# Mutating a minibinder against a bacterial aspartyl protease

The target, a bacterial aspartyl protease: MGLTTVDLEVANPSDITRWESVECLVDSGATYSVIPASVLDALGIRPIAEQEFRLANGDRIRRRKGSAAYRYGEHIGGADVIFGEDGDANLLGVMTLEALGLALDPLRRELRELPMLLSSAEECGAELRQCLDSLETLGARDPGRSAPVHEQGKMTEGQP

The starting binder, 63 residues long: PTVEQYEIMLRLAEQYMGEPEFFYKIMKELWERYKDNPEFRRLYRRQVRRVKRKVERELRRAQ

In silico complex, binder last:
């Protein structure tokens, strides 16, 4: 088995107008992708939790965890991300591959499309319903006293 | 951002429905960033209604 690397694009899930390309080792043994903290910071991705890992030599390390948008070719998806520190490899992990709808083909050393598996929302149904009610209430608010711009485009033409 | 980019961001947020607190945080952040855009407001409201109906339908089937 050879090592497989790919160029993976990463963005803040709340701002997909900015993408950074990161070369990652495809690692089907890693649950989470690992991206340099400097890249995640530049994208404005903030950590929301910490994750402890046990290394093969028995050492324990802690890393911050957040959420990212990922893109590979035509495939786009959202998944957790580990803030990589100096010396960490950049990894494309299983949860990110599943979010992209991809898997590693170890015989050809390339990524393949997978059928998307439907996740059930039933396990979180009542809590999710409350969140949706809150989001609906939030979206019903009129955000501004400023006059909204009508659908007349602001097109500038005729530049010399 | 373009209408298509708004739609992509809303769709990406929907992938977090299995983690309701995080789903709420992301959707709220999108609203706060883009609520001044009338096209975003329309897309946001449509997305929330669509997802809410889908979840209610699934909850009724489980009962």
């Amino acid at each position: 088995m050879g090592l497989t690397t790919v160029d993976l694009e990463v963005a803040n899930p709340s701002d997909i107008t900015r993408w950074e390309s990161v070369e990652c080792l495809v690692d089907s043994g890693a649950t989470y992708s690992v991206i340099p903290a400097s890249v995640l910071d530049a994208l404005g991705i903030r950590p929301i939790a910490e994750q402890e890992f046990r290394l093969a030599n028995g050492d324990r390390i802690r890393r911050r965890k957040g959420s990212a948008a990922y893109r590979y070719g035509e495939h786009i998806g959202g998944a957790d991300v580990i803030f990589g520190e100096d010396g960490d490899a950049n990894l494309l992990g299983v949860m990110t591959l599943e979010a992209l709808g991809l898997a590693l083909d170890p015989l050809r050393r390339e990524l393949r499309e997978l059928p998307m598996l439907l996740s059930s929302a039933e396990e979180c149904g009542a809590e999710l319903r409350q969140c949706l009610d809150s989001l609906e209430t939030l979206g019903a608010r009129d955000p501004g006293r400023s006059a909204p711009v009508h659908e007349q485009g602001k097109m500038t033409e005729g530049q010399p | 951002p373009t209408v298509e980019q708004y739609e992509i961001m809303l769709r990406l947020a929907e992938q977090y429905m299995g983690e309701p607190e995080f789903f709420y945080k992301i959707m709220k952040e999108l609203w706060e960033r883009y609520k001044d855009n009338p096209e975003f407001r329309r897309l946001y409201r449509r997305q929330v209604r669509r997802v809410k109906r889908k979840v209610e339908r699934e909850l009724r089937r489980a009962q």

The binder's three helices span two regions of the target. One combines the Ser14 loop with strands carrying Ser67 and Ile76 to Asp80. The other is a helix presenting Leu128, Leu132, Leu135 and Leu138 beside acidic Asp133 and Glu136.

All structures and outcomes here are computed, not measured. Each step mutates the baseline, the best design so far.

## Step 1: glutamine 5 to aspartate

Binder Gln5, in helix 1, grazes target Ile16 and Thr17. What does a shorter, acidic residue do?

Prediction: The variant matches the baseline in silico and is not kept. Asp5 rests against Ile16, apparently adding little.

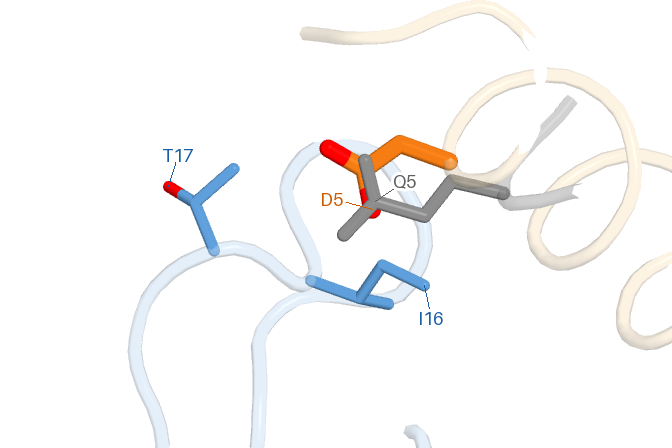
Glutamine 5 (gray) to aspartate (orange), with target Ile16 and Thr17 (blue). Here and below, any dashes link polar atoms that lie close in one sampled model; only those that persist from model to model count as bonds in the text.

## Step 2: glutamate 29 to histidine, lysine 52 to asparagine

Binder Glu29, in helix 2, touches target Ser14. Lys52, in helix 3, meets target Leu132 and forms salt bridges with Asp133 and Glu136. What if both change?

Prediction: The pair underperforms in silico, with no reliable pose. Losing the salt bridges may contribute, but neither mutation is isolated.

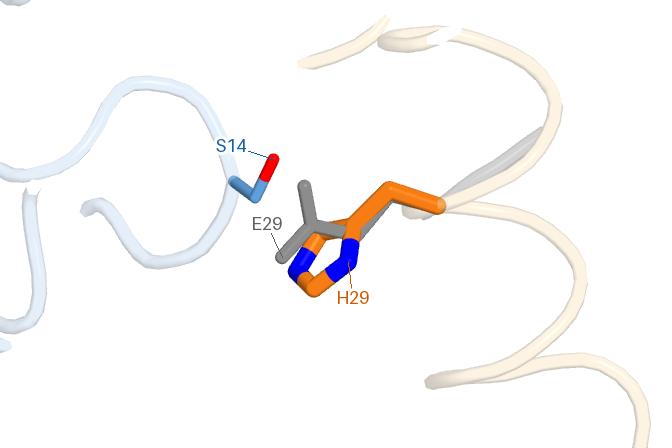
Glutamate 29 to histidine, overlaid on the earlier pose, with target Ser14.

## Step 3: phenylalanine 23 to valine, valine 48 to tyrosine

Binder Phe23 (helix 2) lies against target Leu128, Leu132 and Leu135, and binder Val48 (helix 3) against Leu135 and Glu136. What follows from shrinking one and enlarging the other?

Prediction: This design underperforms in silico and cannot be placed confidently. A hydrophobic gap or a crowded tyrosine could be responsible.

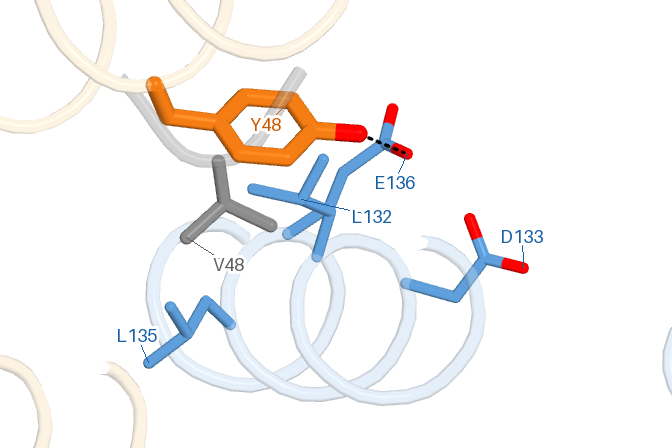
Valine 48 to tyrosine, with target Leu132, Asp133, Leu135 and Glu136.

## Step 4: leucine 12 to glutamine, proline 38 to valine

Binder Leu12 (helix 1) covers target Ile76 and Gly77, while binder Pro38 (helix 3) has no lasting contact. How does the pair fare?

Prediction: It ties in silico and is set aside. The binder shifts, loosening from target Ile16, and Gln12 reaches target Leu104 and the Val26 backbone. New contacts may offset lost ones.

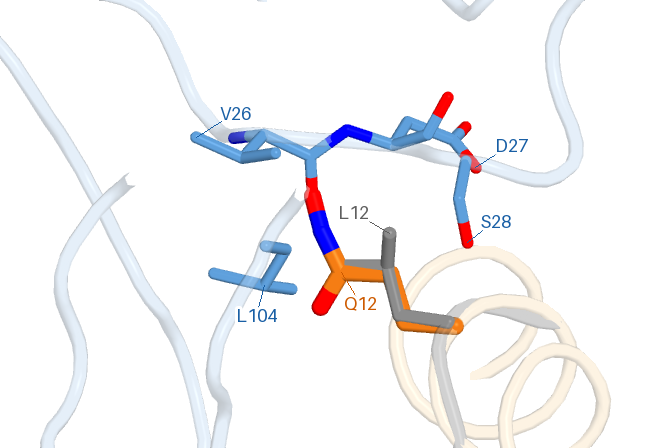
Leucine 12 to glutamine in the new pose, with target Val26 and Leu104.

## Step 5: threonine 2 to serine, glutamate 58 to arginine

Binder Thr2, near the N-terminus, has no stable partner, and Glu58 (helix 3) sits near like-charged target Glu122. Does reversing that charge matter?

Prediction: The result is level in silico, so the baseline stays. Arg58 pairs with Glu122 and hydrogen-bonds to target Ser120, but such bonds may be worth little if exposed to water.

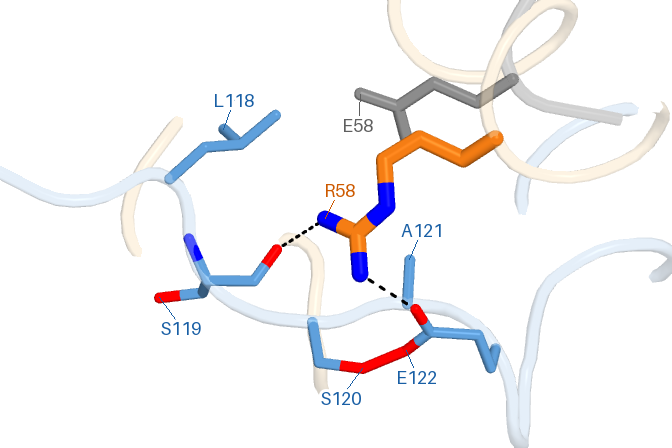
Glutamate 58 to arginine, with target Ser120 and Glu122.

## Step 6: glutamate 29 to aspartate

Binder Glu29 leans on target Ser14. What if the acid is one carbon shorter?

Prediction: Little changes in silico, and glutamate remains. Asp29 hydrogen-bonds to Ser14, perhaps an even trade for the old contact.

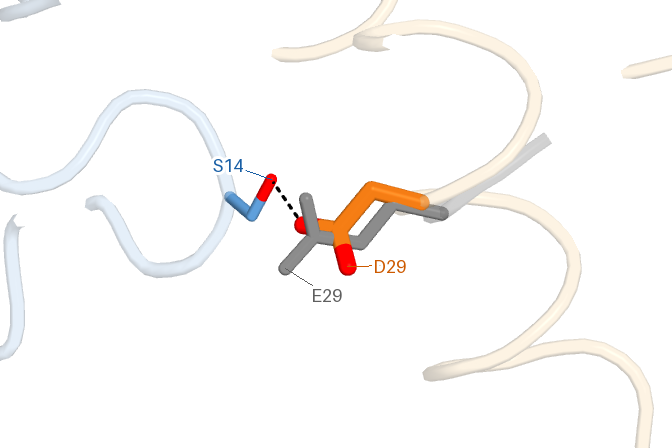
Glutamate 29 to aspartate, with target Ser14.

## Step 7: tyrosine 16 to phenylalanine

Binder Tyr16, ending helix 1, lies on target Ser67, Gly78 and Ala79 and hydrogen-bonds to the Ala79 backbone. What happens without its hydroxyl?

Prediction: The variant outperforms by a wide margin in silico and becomes the baseline. Phe16 keeps the ring contacts without the bond, while binder Phe22 trades target Ser67 for Asp80. Stripping water from the hydroxyl may cost more than its bond repays.

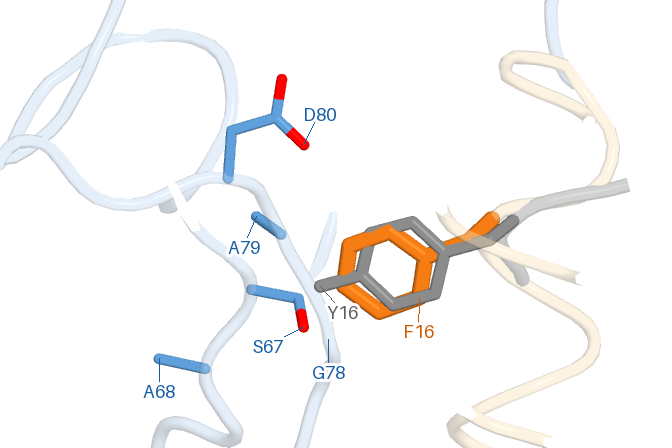
Tyrosine 16 to phenylalanine, with target Ser67, Gly78 and Ala79.

## Step 8: glutamine 5 to aspartate

Binder Gln5 now rests on target Ile16. How does aspartate fare in this background?

Prediction: It outperforms in silico and is carried forward. Asp5 also touches Ile16, so contacts do not explain the gain. Given the tie in step 1, the effect seems to depend on context.

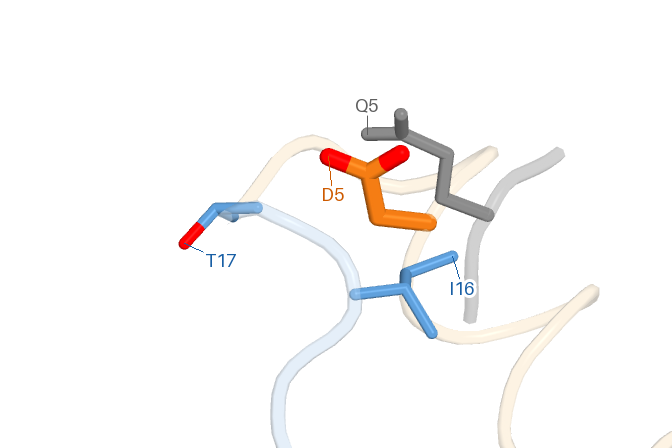
Glutamine 5 to aspartate, with target Ile16 and Thr17.

## Step 9: proline 1 to asparagine, tryptophan 31 to threonine

Binder Pro1 touches target Thr17, and binder Trp31 (helix 2) covers target Leu138 and Gly139. What do small polar replacements do?

Prediction: They underperform badly in silico, leaving no trustworthy pose. Losing tryptophan's broad nonpolar face is a plausible cause, although Asn1 may contribute.

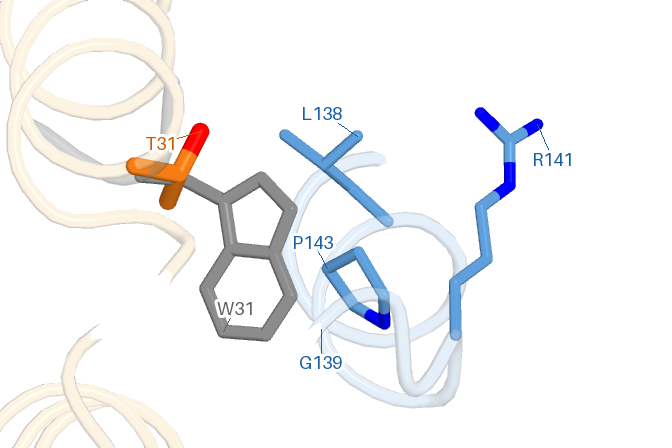
Tryptophan 31 to threonine, overlaid on the earlier pose, with target Leu138 and Gly139.

## Step 10: lysine 25 to glutamine, glutamate 29 to aspartate

In helix 2, binder Lys25 meets target Ile48, and binder Glu29 meets target Ser14. What if one loses its charge and the other shortens?

Prediction: Together they outperform in silico, and both join the baseline. Gln25 stays on Ile48, Asp29 forms a salt bridge with target Arg46, and binder Ile26 gains target Pro13. Removing lysine's charge may let Arg46 approach, though neither mutation is tested alone on this baseline.

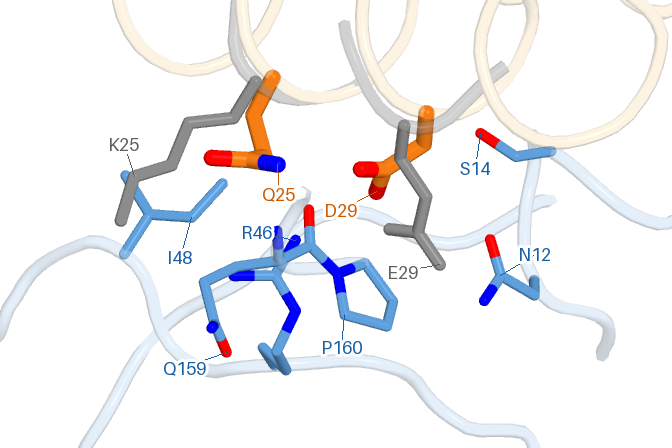
Lysine 25 to glutamine and glutamate 29 to aspartate, with target Ser14, Arg46 and Ile48.

## Step 11: leucine 30 to glutamate

Binder Leu30, in helix 2, sits against target Ser14. How does an acid fare beside this polar residue?

Prediction: It underperforms heavily in silico. Glu30 still touches Ser14, while binder Arg33 and Tyr34 rearrange their bonds to that loop. Partly burying a charge is probably costly.

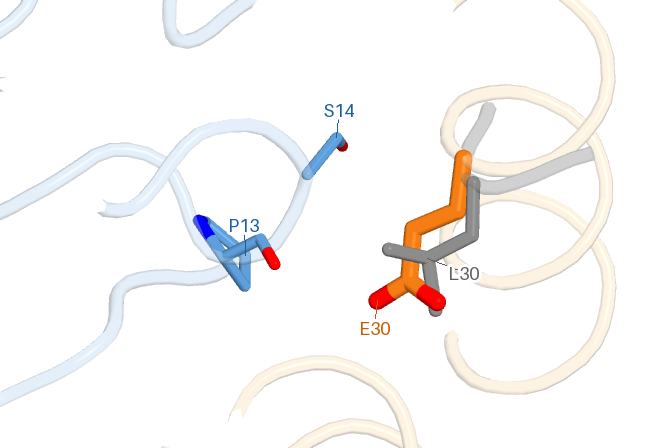
Leucine 30 to glutamate, with target Pro13 and Ser14.

## Step 12: leucine 30 to lysine

What about a positive charge where binder Leu30 meets target Ser14?

Prediction: Lysine also underperforms by far in silico. The pose moves, Lys30 finds no steady partner, and binder Asp5 and Met9 lose contacts with the Ser14 loop. Neither charge appears to suit this position.

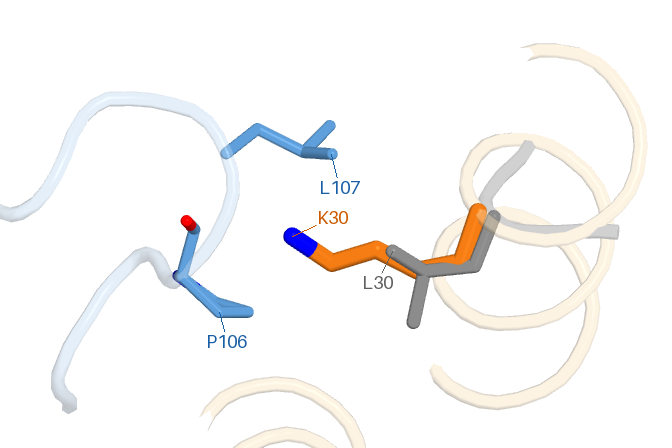
Leucine 30 to lysine in the new pose, with target Pro106 and Leu107.

## Step 13: isoleucine 8 to leucine, arginine 41 to glutamate

Binder Ile8 (helix 1) touches target Ile16, and binder Arg41 (helix 3) touches target Pro143. What do an isomer and a charge reversal bring?

Prediction: The design draws level in silico and is not adopted. Leu8 adds target Ile76 while Glu41 only brushes Pro143, so the effects may cancel.

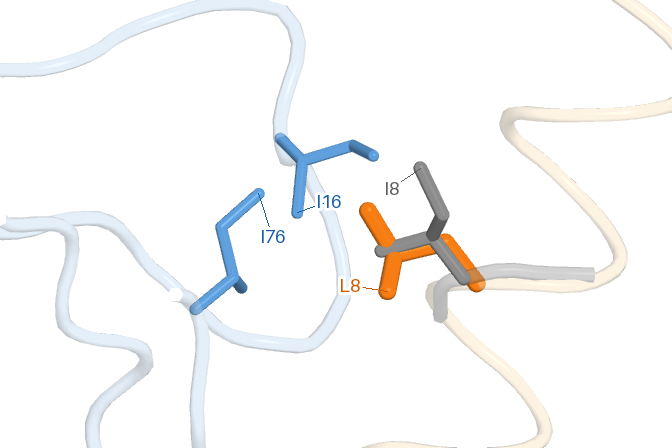
Isoleucine 8 to leucine, with target Ile16 and Ile76.

## Step 14: tyrosine 44 to phenylalanine

Binder Tyr44, in helix 3, contacts target Leu135 and Gly139 and hydrogen-bonds to the Leu135 backbone. What is this hydroxyl worth?

Prediction: Phenylalanine matches tyrosine in silico, and the baseline stands. Phe44 keeps both ring contacts, suggesting that the bond adds little.

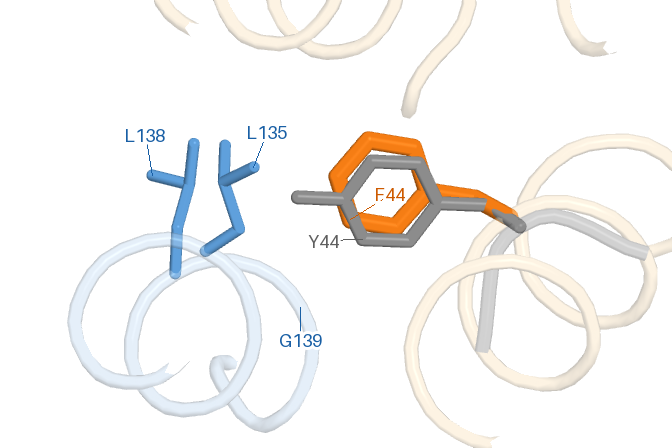
Tyrosine 44 to phenylalanine, with target Leu135, Leu138 and Gly139.

## Step 15: glutamate 19 to valine, lysine 35 to arginine

In the binder's loops, Glu19 lies near like-charged target Asp80, and Lys35 touches target Pro143. What comes of changing both?

Prediction: The combination underperforms in silico. Neither new residue holds a target contact. Losing Pro143 or altering loop shape may outweigh any relief from repulsion.

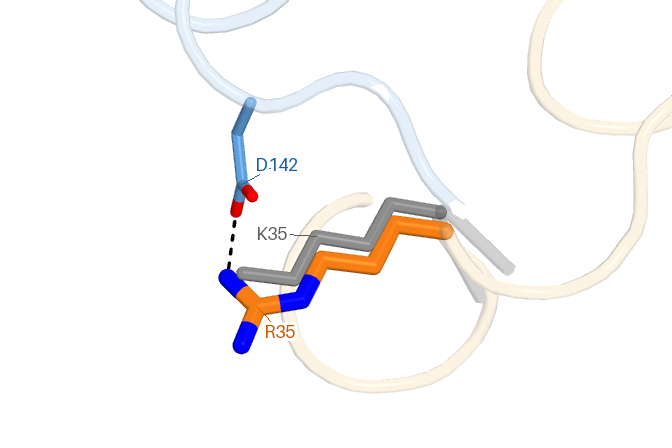
Lysine 35 to arginine in the new pose, with target Asp142.

## Step 16: leucine 30 to valine

Binder Leu30 still rests on target Ser14. What does a smaller nonpolar residue do?

Prediction: Valine ties in silico, so leucine stays. Val30 keeps the Ser14 contact, suggesting that nonpolar character matters more here than exact size.

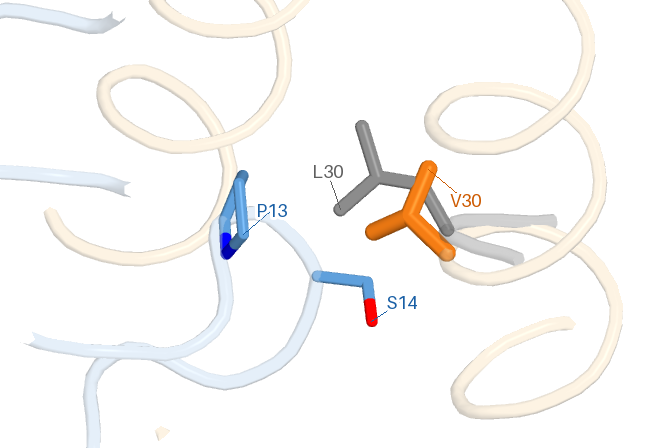
Leucine 30 to valine, with target Pro13 and Ser14.

## Step 17: methionine 9 to tyrosine, aspartate 29 to arginine

Binder Met9 (helix 1) lies along target Ser14, Asp15 and Ile16, and binder Asp29 pairs with target Arg46. How do larger residues fare?

Prediction: In silico, they underperform severely. The binder shifts, Tyr9 has no lasting contact, and Arg29 merely grazes Ser14. A poorly fitting ring, repulsion from Arg46, or both could explain it.

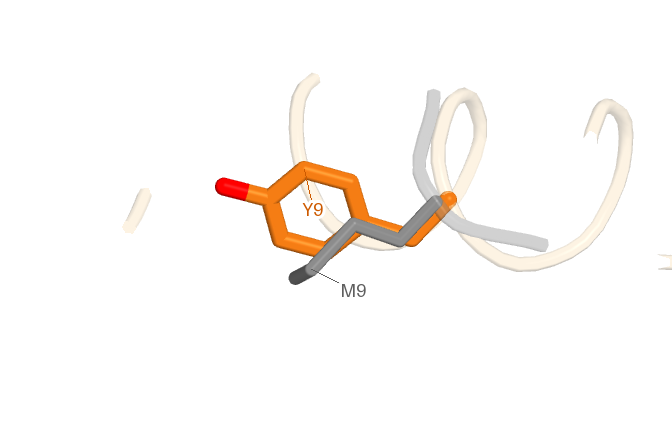
Methionine 9 to tyrosine in the new pose, with no target residue close enough to draw.

## Step 18: phenylalanine 16 to tyrosine

Binder Phe16 covers target Ser67, Gly78 and Ala79. What happens when the hydroxyl returns?

Prediction: Tyrosine underperforms in silico, despite touching target Asp80 and hydrogen-bonding to the Ala68 and Ala79 backbones. As in step 7, burying the hydroxyl seems to cost more than it earns.

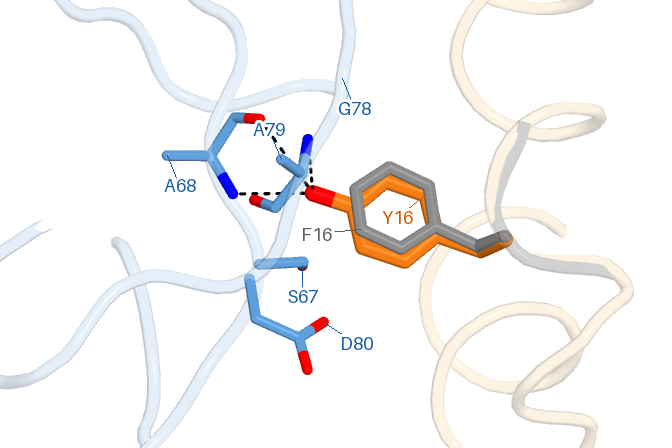
Phenylalanine 16 to tyrosine, with target Ser67, Ala68, Gly78, Ala79 and Asp80.

## What does this target want from a binder?

The best design overall: PTVEDYEIMLRLAEQFMGEPEFFYQIMKDLWERYKDNPEFRRLYRRQVRRVKRKVERELRRAQ

It carries glutamine 5 to aspartate, tyrosine 16 to phenylalanine, lysine 25 to glutamine and glutamate 29 to aspartate. It far outperforms the start in silico, with a confidently predicted interface.

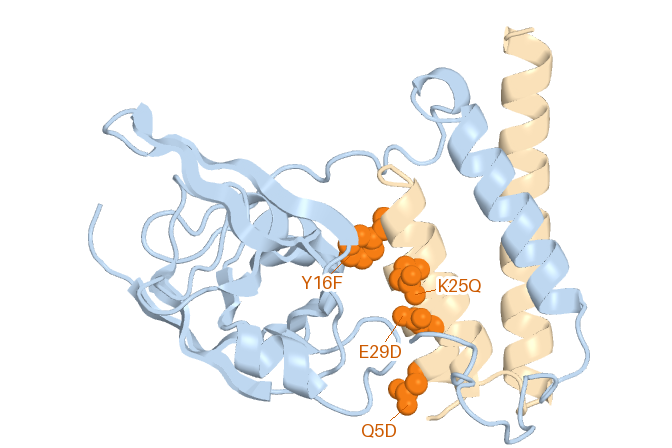
The final complex, with the target pale blue, the binder pale orange and the mutated side chains as orange spheres.

Against the target's strands, the predictions favor phenylalanine over tyrosine at binder position 16. Along the Ser14 loop they favor binder Asp5 and a nonpolar leucine or valine at position 30. Near target Ile48 and Arg46, they favor binder Gln25 together with acidic Asp29.

They also favor keeping binder Met9 on the loop, aromatic Phe23 and Trp31 on the target's leucine-rich helix, and positive Lys52 beside its acids, although this evidence comes from paired mutations. Binder positions 8, 41, 44 and 58 appear more tolerant.

The predictions argue against either charge at position 30, and against assuming that an extra hydrogen bond or salt bridge makes a better design.